Designing a minibinder for a DUF2147 domain-containing protein

A phenylalanine, with a methionine close by on the same strand, marks the chosen site on this DUF2147 domain-containing protein from Rudanella. The structures below are computed, and every verdict on binding is a prediction from a modeled interface rather than a measurement.

Target sequence: MKLLFSLLLLGFLHGPPAHAQANAPADALLGRWYVPSRQSTIEFFKKGNRYFARISDLGGGWEKNYAHTKGKILLTNLQFTGDEWAGGEVIHPASGMRFDAALTLKNPNTIRAIAYKGARFLHREFIMVRQAPPSESLTGK

Starting binder, 70 residues: MESKEEKERKYEEWKKALRKRFKKHLAKIPDYEKKLEKAEKILREAIRKGEDDVSKEEMIGFVFVYVLFE

Computed backbone of the complex, before any changes:
Amino acid sequence: MKLLFSLLLLGFLHGPPAHAQANAPADALLGRWYVPSRQSTIEFFKKGNRYFARISDLGGGWEKNYAHTKGKILLTNLQFTGDEWAGGEVIHPASGMRFDAALTLKNPNTIRAIAYKGARFLHREFIMVRQAPPSESLTGK
Amino acid sequence: MESKEEKERKYEEWKKALRKRFKKHLAKIPDYEKKLEKAEKILREAIRKGEDDVSKEEMIGFVFVYVLFE
């Protein structure tokens, strides 16, 4: 009887990794995202329950003027509130000036981010699109 | 609650008074004059729409946000 249950448990290991799904809605932010308005890529990561982003790649002429900002922290100390990431700051890469930031998922692959100071309706908006991982398919090898 | 005309007049007074400060900190940004014009237009339109009172600090902050991130 015990051996039969063990064999059924082994068969379970061949199924899709269902429990590898994101278990926290806040973690939907993690990974690489493309910012079309800047033709640039950012990468979100977390430390504890706070979320951060660094500049990964620059494009669209930005690499000529802002190459030194690659790898710098762009977004810091964001908290998920149940429906958005907020309470953190965006850091302007060249000046170091800090502003308020809030991010919402429009859908699983699209983030609307705003930069503001105090009054949210007076803001600068950025769309972020989830980027496919930098896989061997992107490099062709 | 202030009328839309009074809010716009206060905005123009603030814009005039703050132009030197904006220039001091932002004039080195590429296309500064165009970016500032766009930021001021957006801010004036928000005031005309009867948005709740916006503090001087919030108006200044928005000009900085817009010009730096444009």

That phenylalanine is the target's F99, and its neighbor is M97. The binder's third helix lies against both, and also reaches the target's R124 and the loop carrying F121 and L122. Mutations always refer to the binder. Each mutant is built on, and compared with, the current lead, which is at first the starting design.

1. With E51I, V65K and L68Y, predicted affinity falls sharply. The mutant has no reliable pose. In the starting design, loop residue E51 touches target F121, while in the third helix V65 rests on target F99, A115, Y116 and R124, and L68 on target H92, M97 and F99. A lysine in largely nonpolar surroundings, near an arginine, is a plausible liability, but the three mutations cannot be separated.

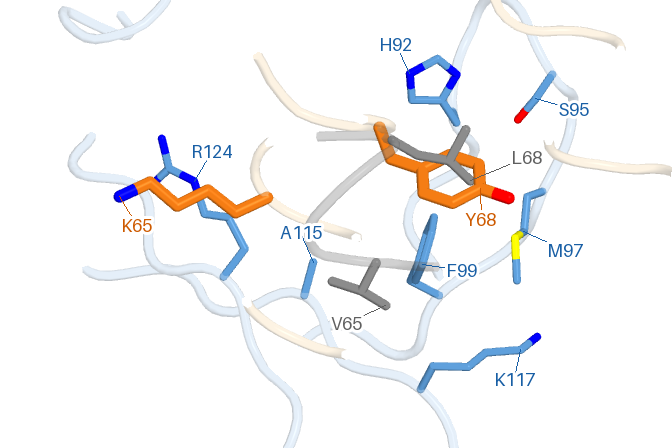
L68Y and V65K near target H92, M97, F99 and R124, with old side chains in gray, new ones in orange and target residues in blue. In every panel, a dashed line is a polar contact in that particular model; only those that persist from model to model count as bonds in the text.

2. F69M is predicted to be very harmful. In the binder's terminal loop, F69 fits among target V90, H92, F99, A115, R124 and F126, and its backbone hydrogen-bonds to target R38. With methionine, no convincing complex emerges. This aromatic-rich hollow probably needs a flat, nonpolar ring that a flexible chain cannot replace.

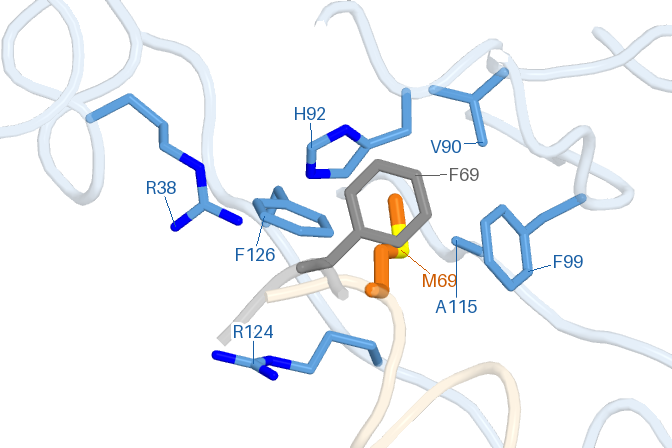
F69M among target V90, H92, F99 and F126.

3. Combining I29F, F62Y and E70Q raises predicted affinity. Loop residue I29 has no lasting contact, whereas F29 reaches target Y66, A94 and S95. Y62 keeps the third helix against target L122 and H123, and Q70 trades a salt bridge with target R124 for a backbone hydrogen bond to target R38. Binder K35 now pairs with target E63, although binder D31 also nears that like charge. Binder M59 meets target L122 as binder L43, E51 and E58 give up packing along the same loop. The new patch under F29 may contribute, though no mutation is isolated here. This mutant becomes the current lead.

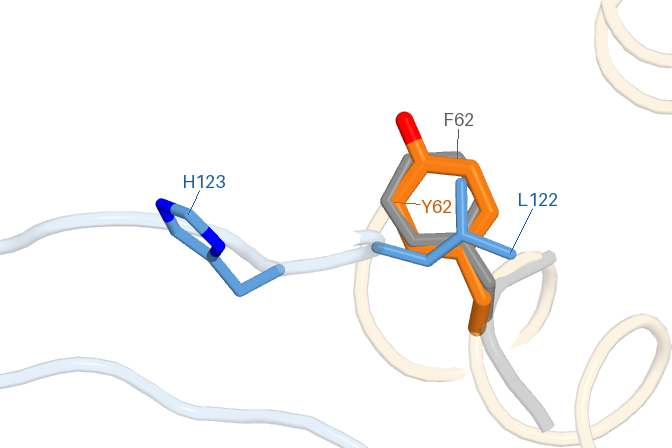
F62Y beside target L122 and H123.

4. H25Y causes a large fall in predicted affinity. In the first helix, H25 lies against target M97, and the tyrosine mutant cannot be placed with confidence. Aromatic rings generally pair well with methionine, so this contact does not explain the loss.

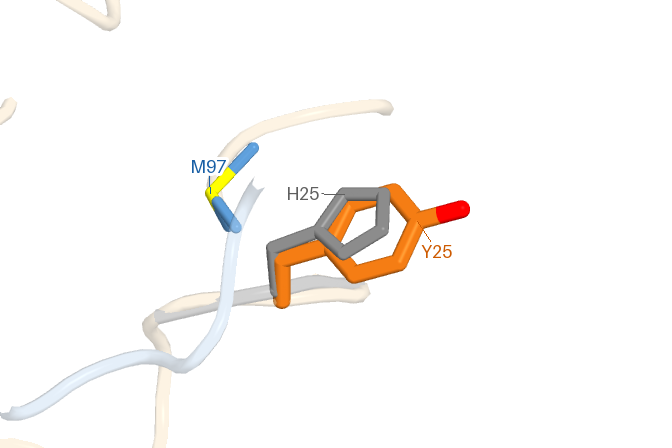
H25Y near target M97, with the mutant laid onto the earlier design's pose.

5. Together, E13K, H25Y, F64M and V65I are predicted to be helpful. Position 13, in the first helix, stays clear of the target, and Y25 now settles on target M97. M64 keeps the old contacts with target M97 and F99, and I65 those with target F99, A115, Y116 and R124. Binder Y66 gains a backbone hydrogen bond to target R124, while binder D31 and K35 both leave target E63. Isoleucine may fill its site better, and a pliable M64 may make room for Y25, but neither idea is tested alone. The effect of H25Y evidently depends on its context. All four mutations are carried forward.

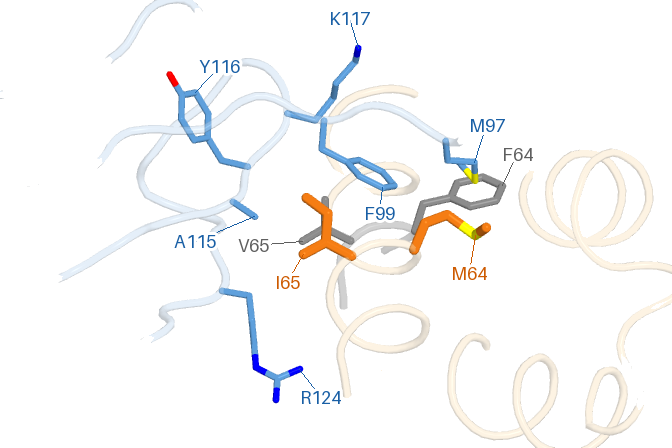
V65I and F64M near target M97, F99, A115, Y116 and R124.

6. Y66Q lowers predicted affinity. Glutamine at this third-helix position still lies against target R124, but the backbone hydrogen bond to it disappears, and binder F29 slips off target A94 and S95. A tyrosine ring probably offers the arginine a broader surface and helps steady the binder's position.

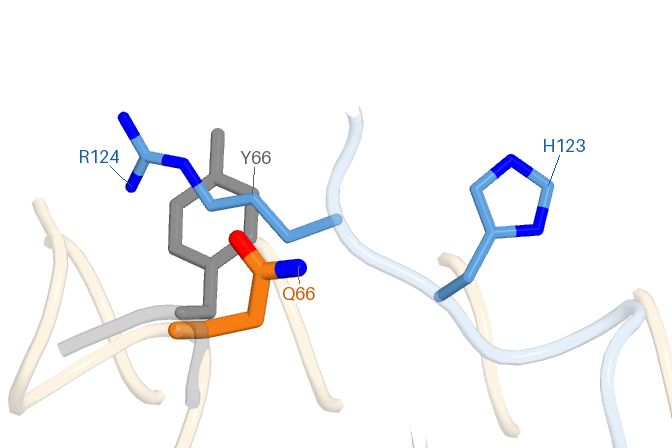
Y66Q beside target H123 and R124.

7. For F69H, predicted affinity drops steeply. The current lead seats F69 against target V90, H92, F99 and F126, but the histidine mutant finds no dependable pose. Histidine is flat, yet smaller and more polar. Taken with F69M, this suggests that the hollow needs both ring shape and hydrophobicity.

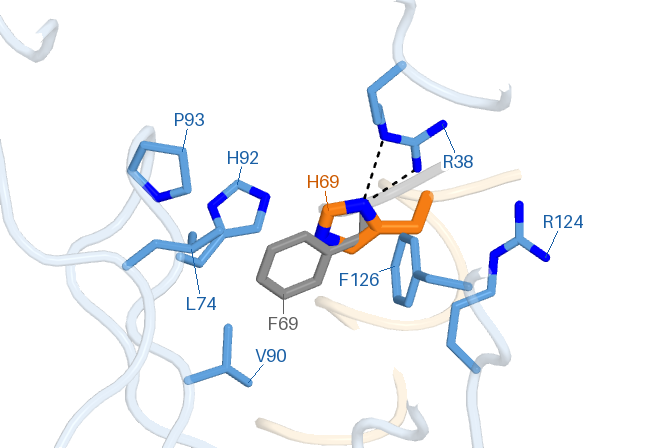
F69H near target R38, V90, H92 and F126.

8. The combination K35Y, V54N and I65L is predicted to be strongly harmful. Position 35, in the second helix, has no stable contact before or after. Loop residue V54 covers target F121 and L122, whereas N54 only grazes target A119 and L122. L65 keeps isoleucine's partners, but binder M64 loses target F99. A polar amide on a hydrophobic patch and altered branching at 65 could each be responsible.

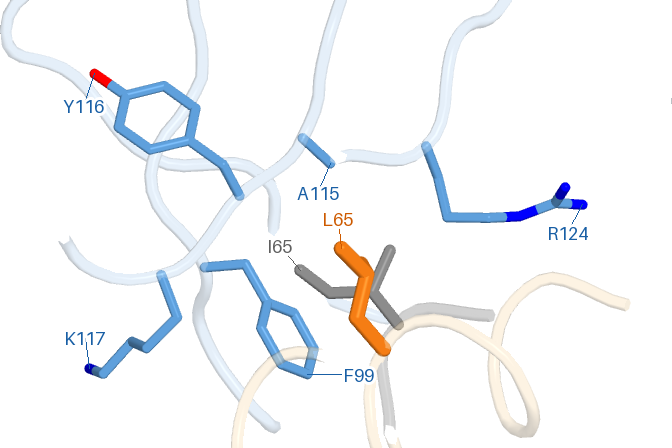
I65L near target F99, A115, Y116 and R124.

9. With Y25V, E57Y, M59F and I65V, predicted affinity falls a long way. The small V25 scarcely reaches target M97. In the third helix, Y57 loses a faint contact with target K117, F59 leaves target L122, and V65 retains the same neighbors. Binder F29 also loses target A94 and S95, and binder V54 loses target F121. New contacts from binder F22, L43 and A46, to target M97, L122 and F121 respectively, apparently do not compensate.

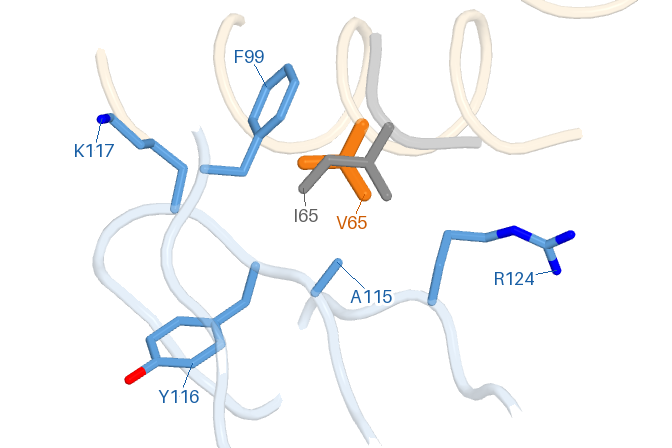
I65V near target F99, A115, Y116 and R124.

10. E51V, D53E, G61N and I65V together are predicted to be very harmful. No credible pose remains. In the current lead, loop residues E51 and D53 only brush target F121, while G61, in the third helix, lies just within reach of target F99 and K117. Adding a side chain at 61 might crowd the interface while I65V loosens it, but the cause is unresolved.

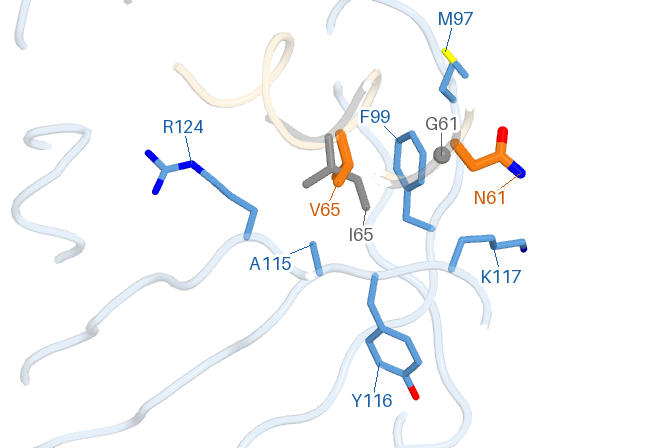
I65V and G61N near target F99, A115 and K117.

11. Introducing F29W, Y62F and I65V greatly reduces predicted affinity. The binder's placement becomes uncertain. These modest substitutions alter three contact points at once: position 29 at target Y66, A94 and S95, position 62 at target L122 and H123, and position 65 at target F99. Keeping the same chemical class evidently does not guarantee a fit.

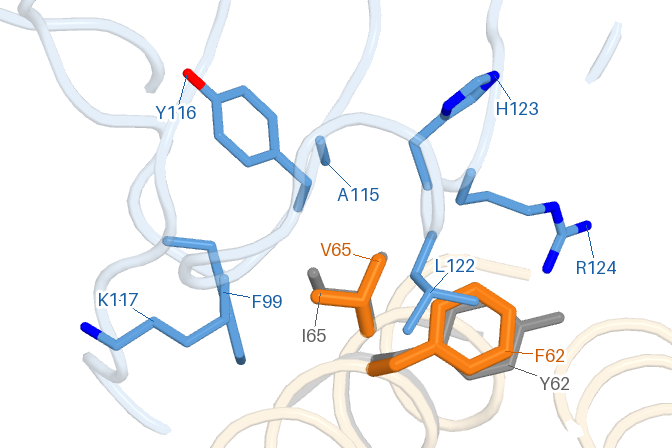
I65V and Y62F near target F99, L122, H123 and R124.

12. L68D is predicted to be severely harmful. L68 covers target H92, M97 and F99 and makes a backbone hydrogen bond to that histidine, but aspartate yields no trustworthy complex. It probably removes hydrophobic cover and forces a charge to shed water against nonpolar side chains.

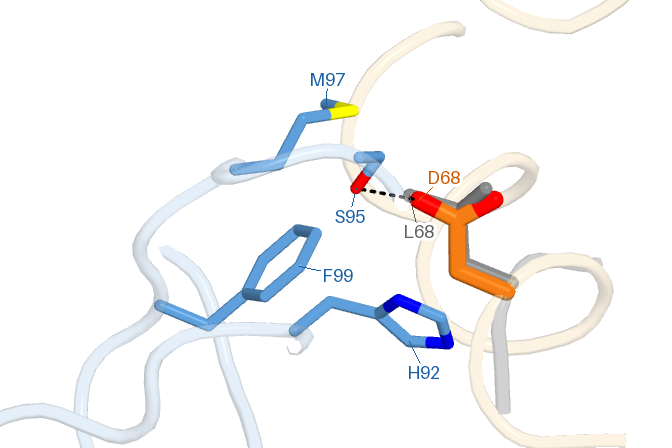
L68D near target H92, M97 and F99.

13. With P30E, predicted affinity rises. Both the old and the new loop residue merely skim target N65. Nearby, binder K35 regains its salt bridge with target E63, although binder D31 again approaches that same negative charge. Removing proline may let the loop adjust, making the benefit indirect. The mutation joins the current lead.

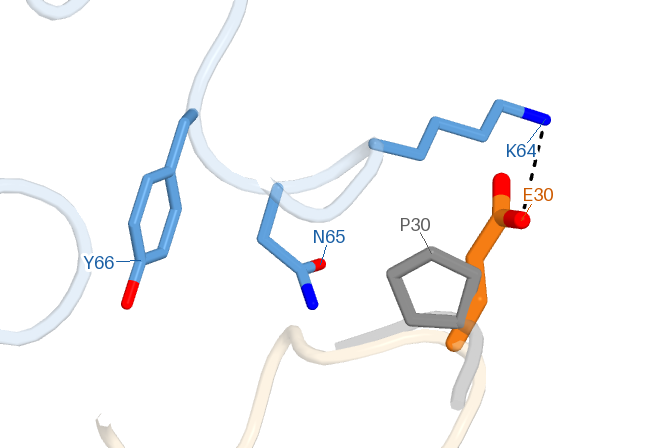
P30E near target K64, N65 and Y66.

14. K35R is predicted to be helpful. Arginine keeps the second helix's salt bridge to target E63, and binder D31 no longer sits near that glutamate. Binder R21 loses its packing against target M97. The guanidinium group can grip a carboxylate with paired hydrogen bonds, which, along with reduced repulsion, may explain the gain. R35 is retained.

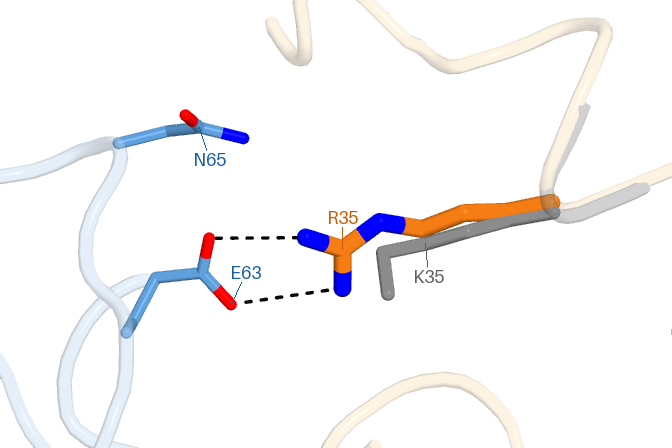
K35R beside target E63 and N65.

15. Predicted affinity falls heavily with F29R. In the current lead, F29 nestles among target Y66, H92, A94 and S95, but R29 holds none of them. The bridge from binder R35 to target E63 breaks and binder E58 loses packing on target A119, though binder Y66 recovers a backbone hydrogen bond to target R124. The phenyl ring seems to anchor this side of the interface.

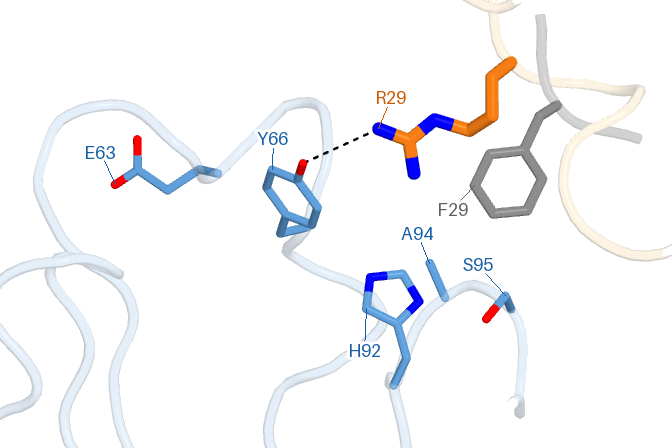
F29R near target Y66, H92, A94 and S95.

16. Y62F is predicted to be highly harmful. The ring still meets target L122 and H123, yet binder Y25 loses target M97, and binder F29 loses target Y66 and H92. Only a hydroxyl has been removed, so that group appears to matter in this lead, perhaps by influencing how the binder sits. The local contacts do not reveal how.

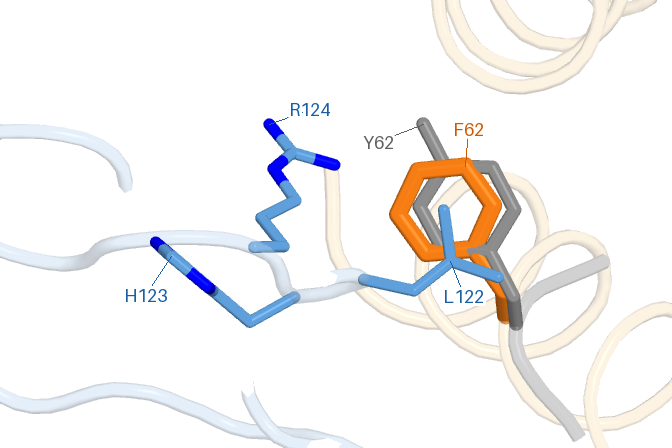
Y62F beside target L122, H123 and R124.

17. F29K, R35P and F69L together bring a steep fall in predicted affinity. The complex is no longer well defined. The mutations remove the ring beside target Y66, the charge paired with target E63, and the ring now lodged among target W62, H92, F99 and F126. Proline may also disrupt the second helix. Any of these could suffice.

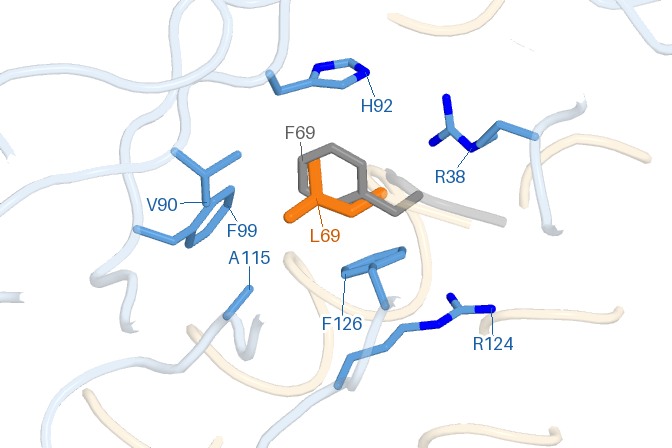
F69L among target V90, H92, F99 and F126.

18. The set R21P, Y25I, F29W and Y66I is predicted to be very harmful. Position 21 loses its slight touch on target M97, while I25 still meets target S95 and M97, and I66 still meets target R124. W29 keeps target H92 but exchanges target Y66, A94 and S95 for N65. The larger ring may fit poorly, and proline may distort the first helix, though their effects cannot be told apart.

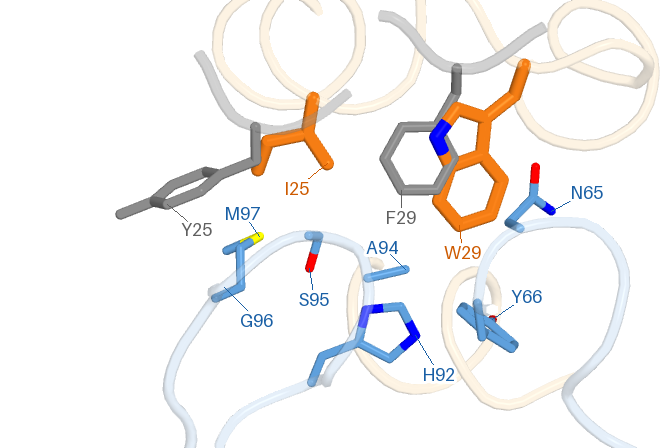
F29W and Y25I near target N65, Y66, H92, S95 and M97.

19. F29H sharply lowers predicted affinity. Histidine makes only glancing contact with target Y66 and A94, where phenylalanine sits firmly and also reaches target H92 and S95. As with arginine, a more polar side chain appears unable to hold this patch.

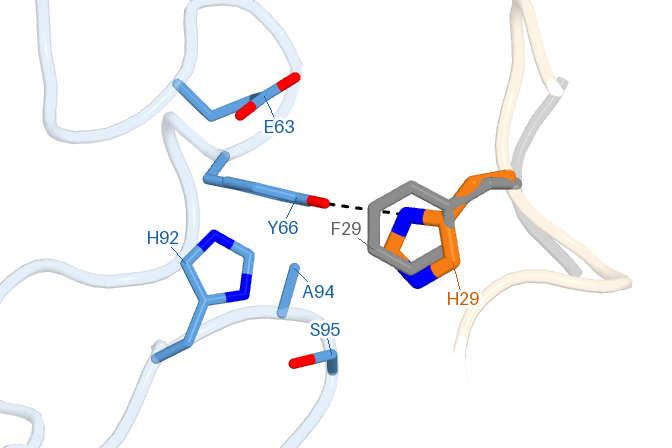
F29H near target Y66, H92, A94 and S95.

The best design overall is mutant 14, which carries E13K, H25Y, I29F, P30E, K35R, F62Y, F64M, V65I and E70Q. Its modeled interface is confident, and its predicted affinity is far above that of the starting design.

Final sequence: MESKEEKERKYEKWKKALRKRFKKYLAKFEDYEKRLEKAEKILREAIRKGEDDVSKEEMIGYVMIYVLFQ

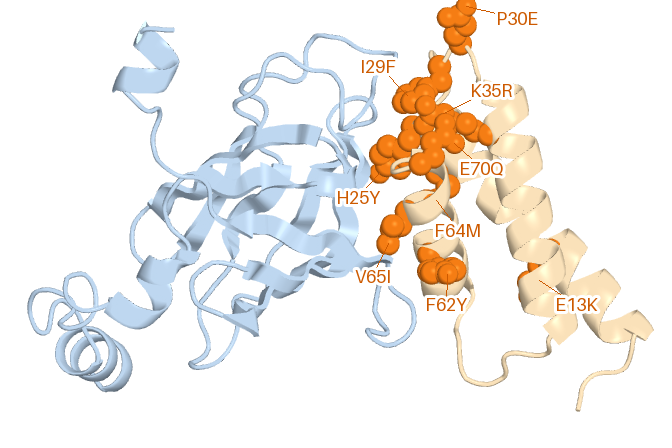
The final complex, with the target in pale blue, the binder in pale orange and side chains that differ from the start as orange spheres.

The predictions favor a binder that covers the target's M97 and F99 with nonpolar side chains and places a phenylalanine at each of two nearby sites. Binder F69 fills the hollow formed by target W62, H92, F99 and F126, with its backbone hydrogen-bonded to target R38 and R124. Binder F29 occupies the patch at target Y66, H92, A94 and S95. Over the central strand, leucine is favored at binder position 68. Binder Y25, M64 and I65 complete that cover, with support only as a group.

Toward the edges, the predictions favor binder tyrosines at 62, against target L122 and H123, and at 66, against target R124. They also favor arginine at binder 35, opposite target E63, and glutamate over proline at binder 30. Binder V54 and M59 provide nonpolar contact with target L122, although neither is tested alone.

The changes to avoid are replacing either phenylalanine with a polar or flexible side chain, putting a charge on the central hydrophobic surface, and removing the hydroxyl of binder Y62. Even a conservative mutation needs checking in the design that will carry it.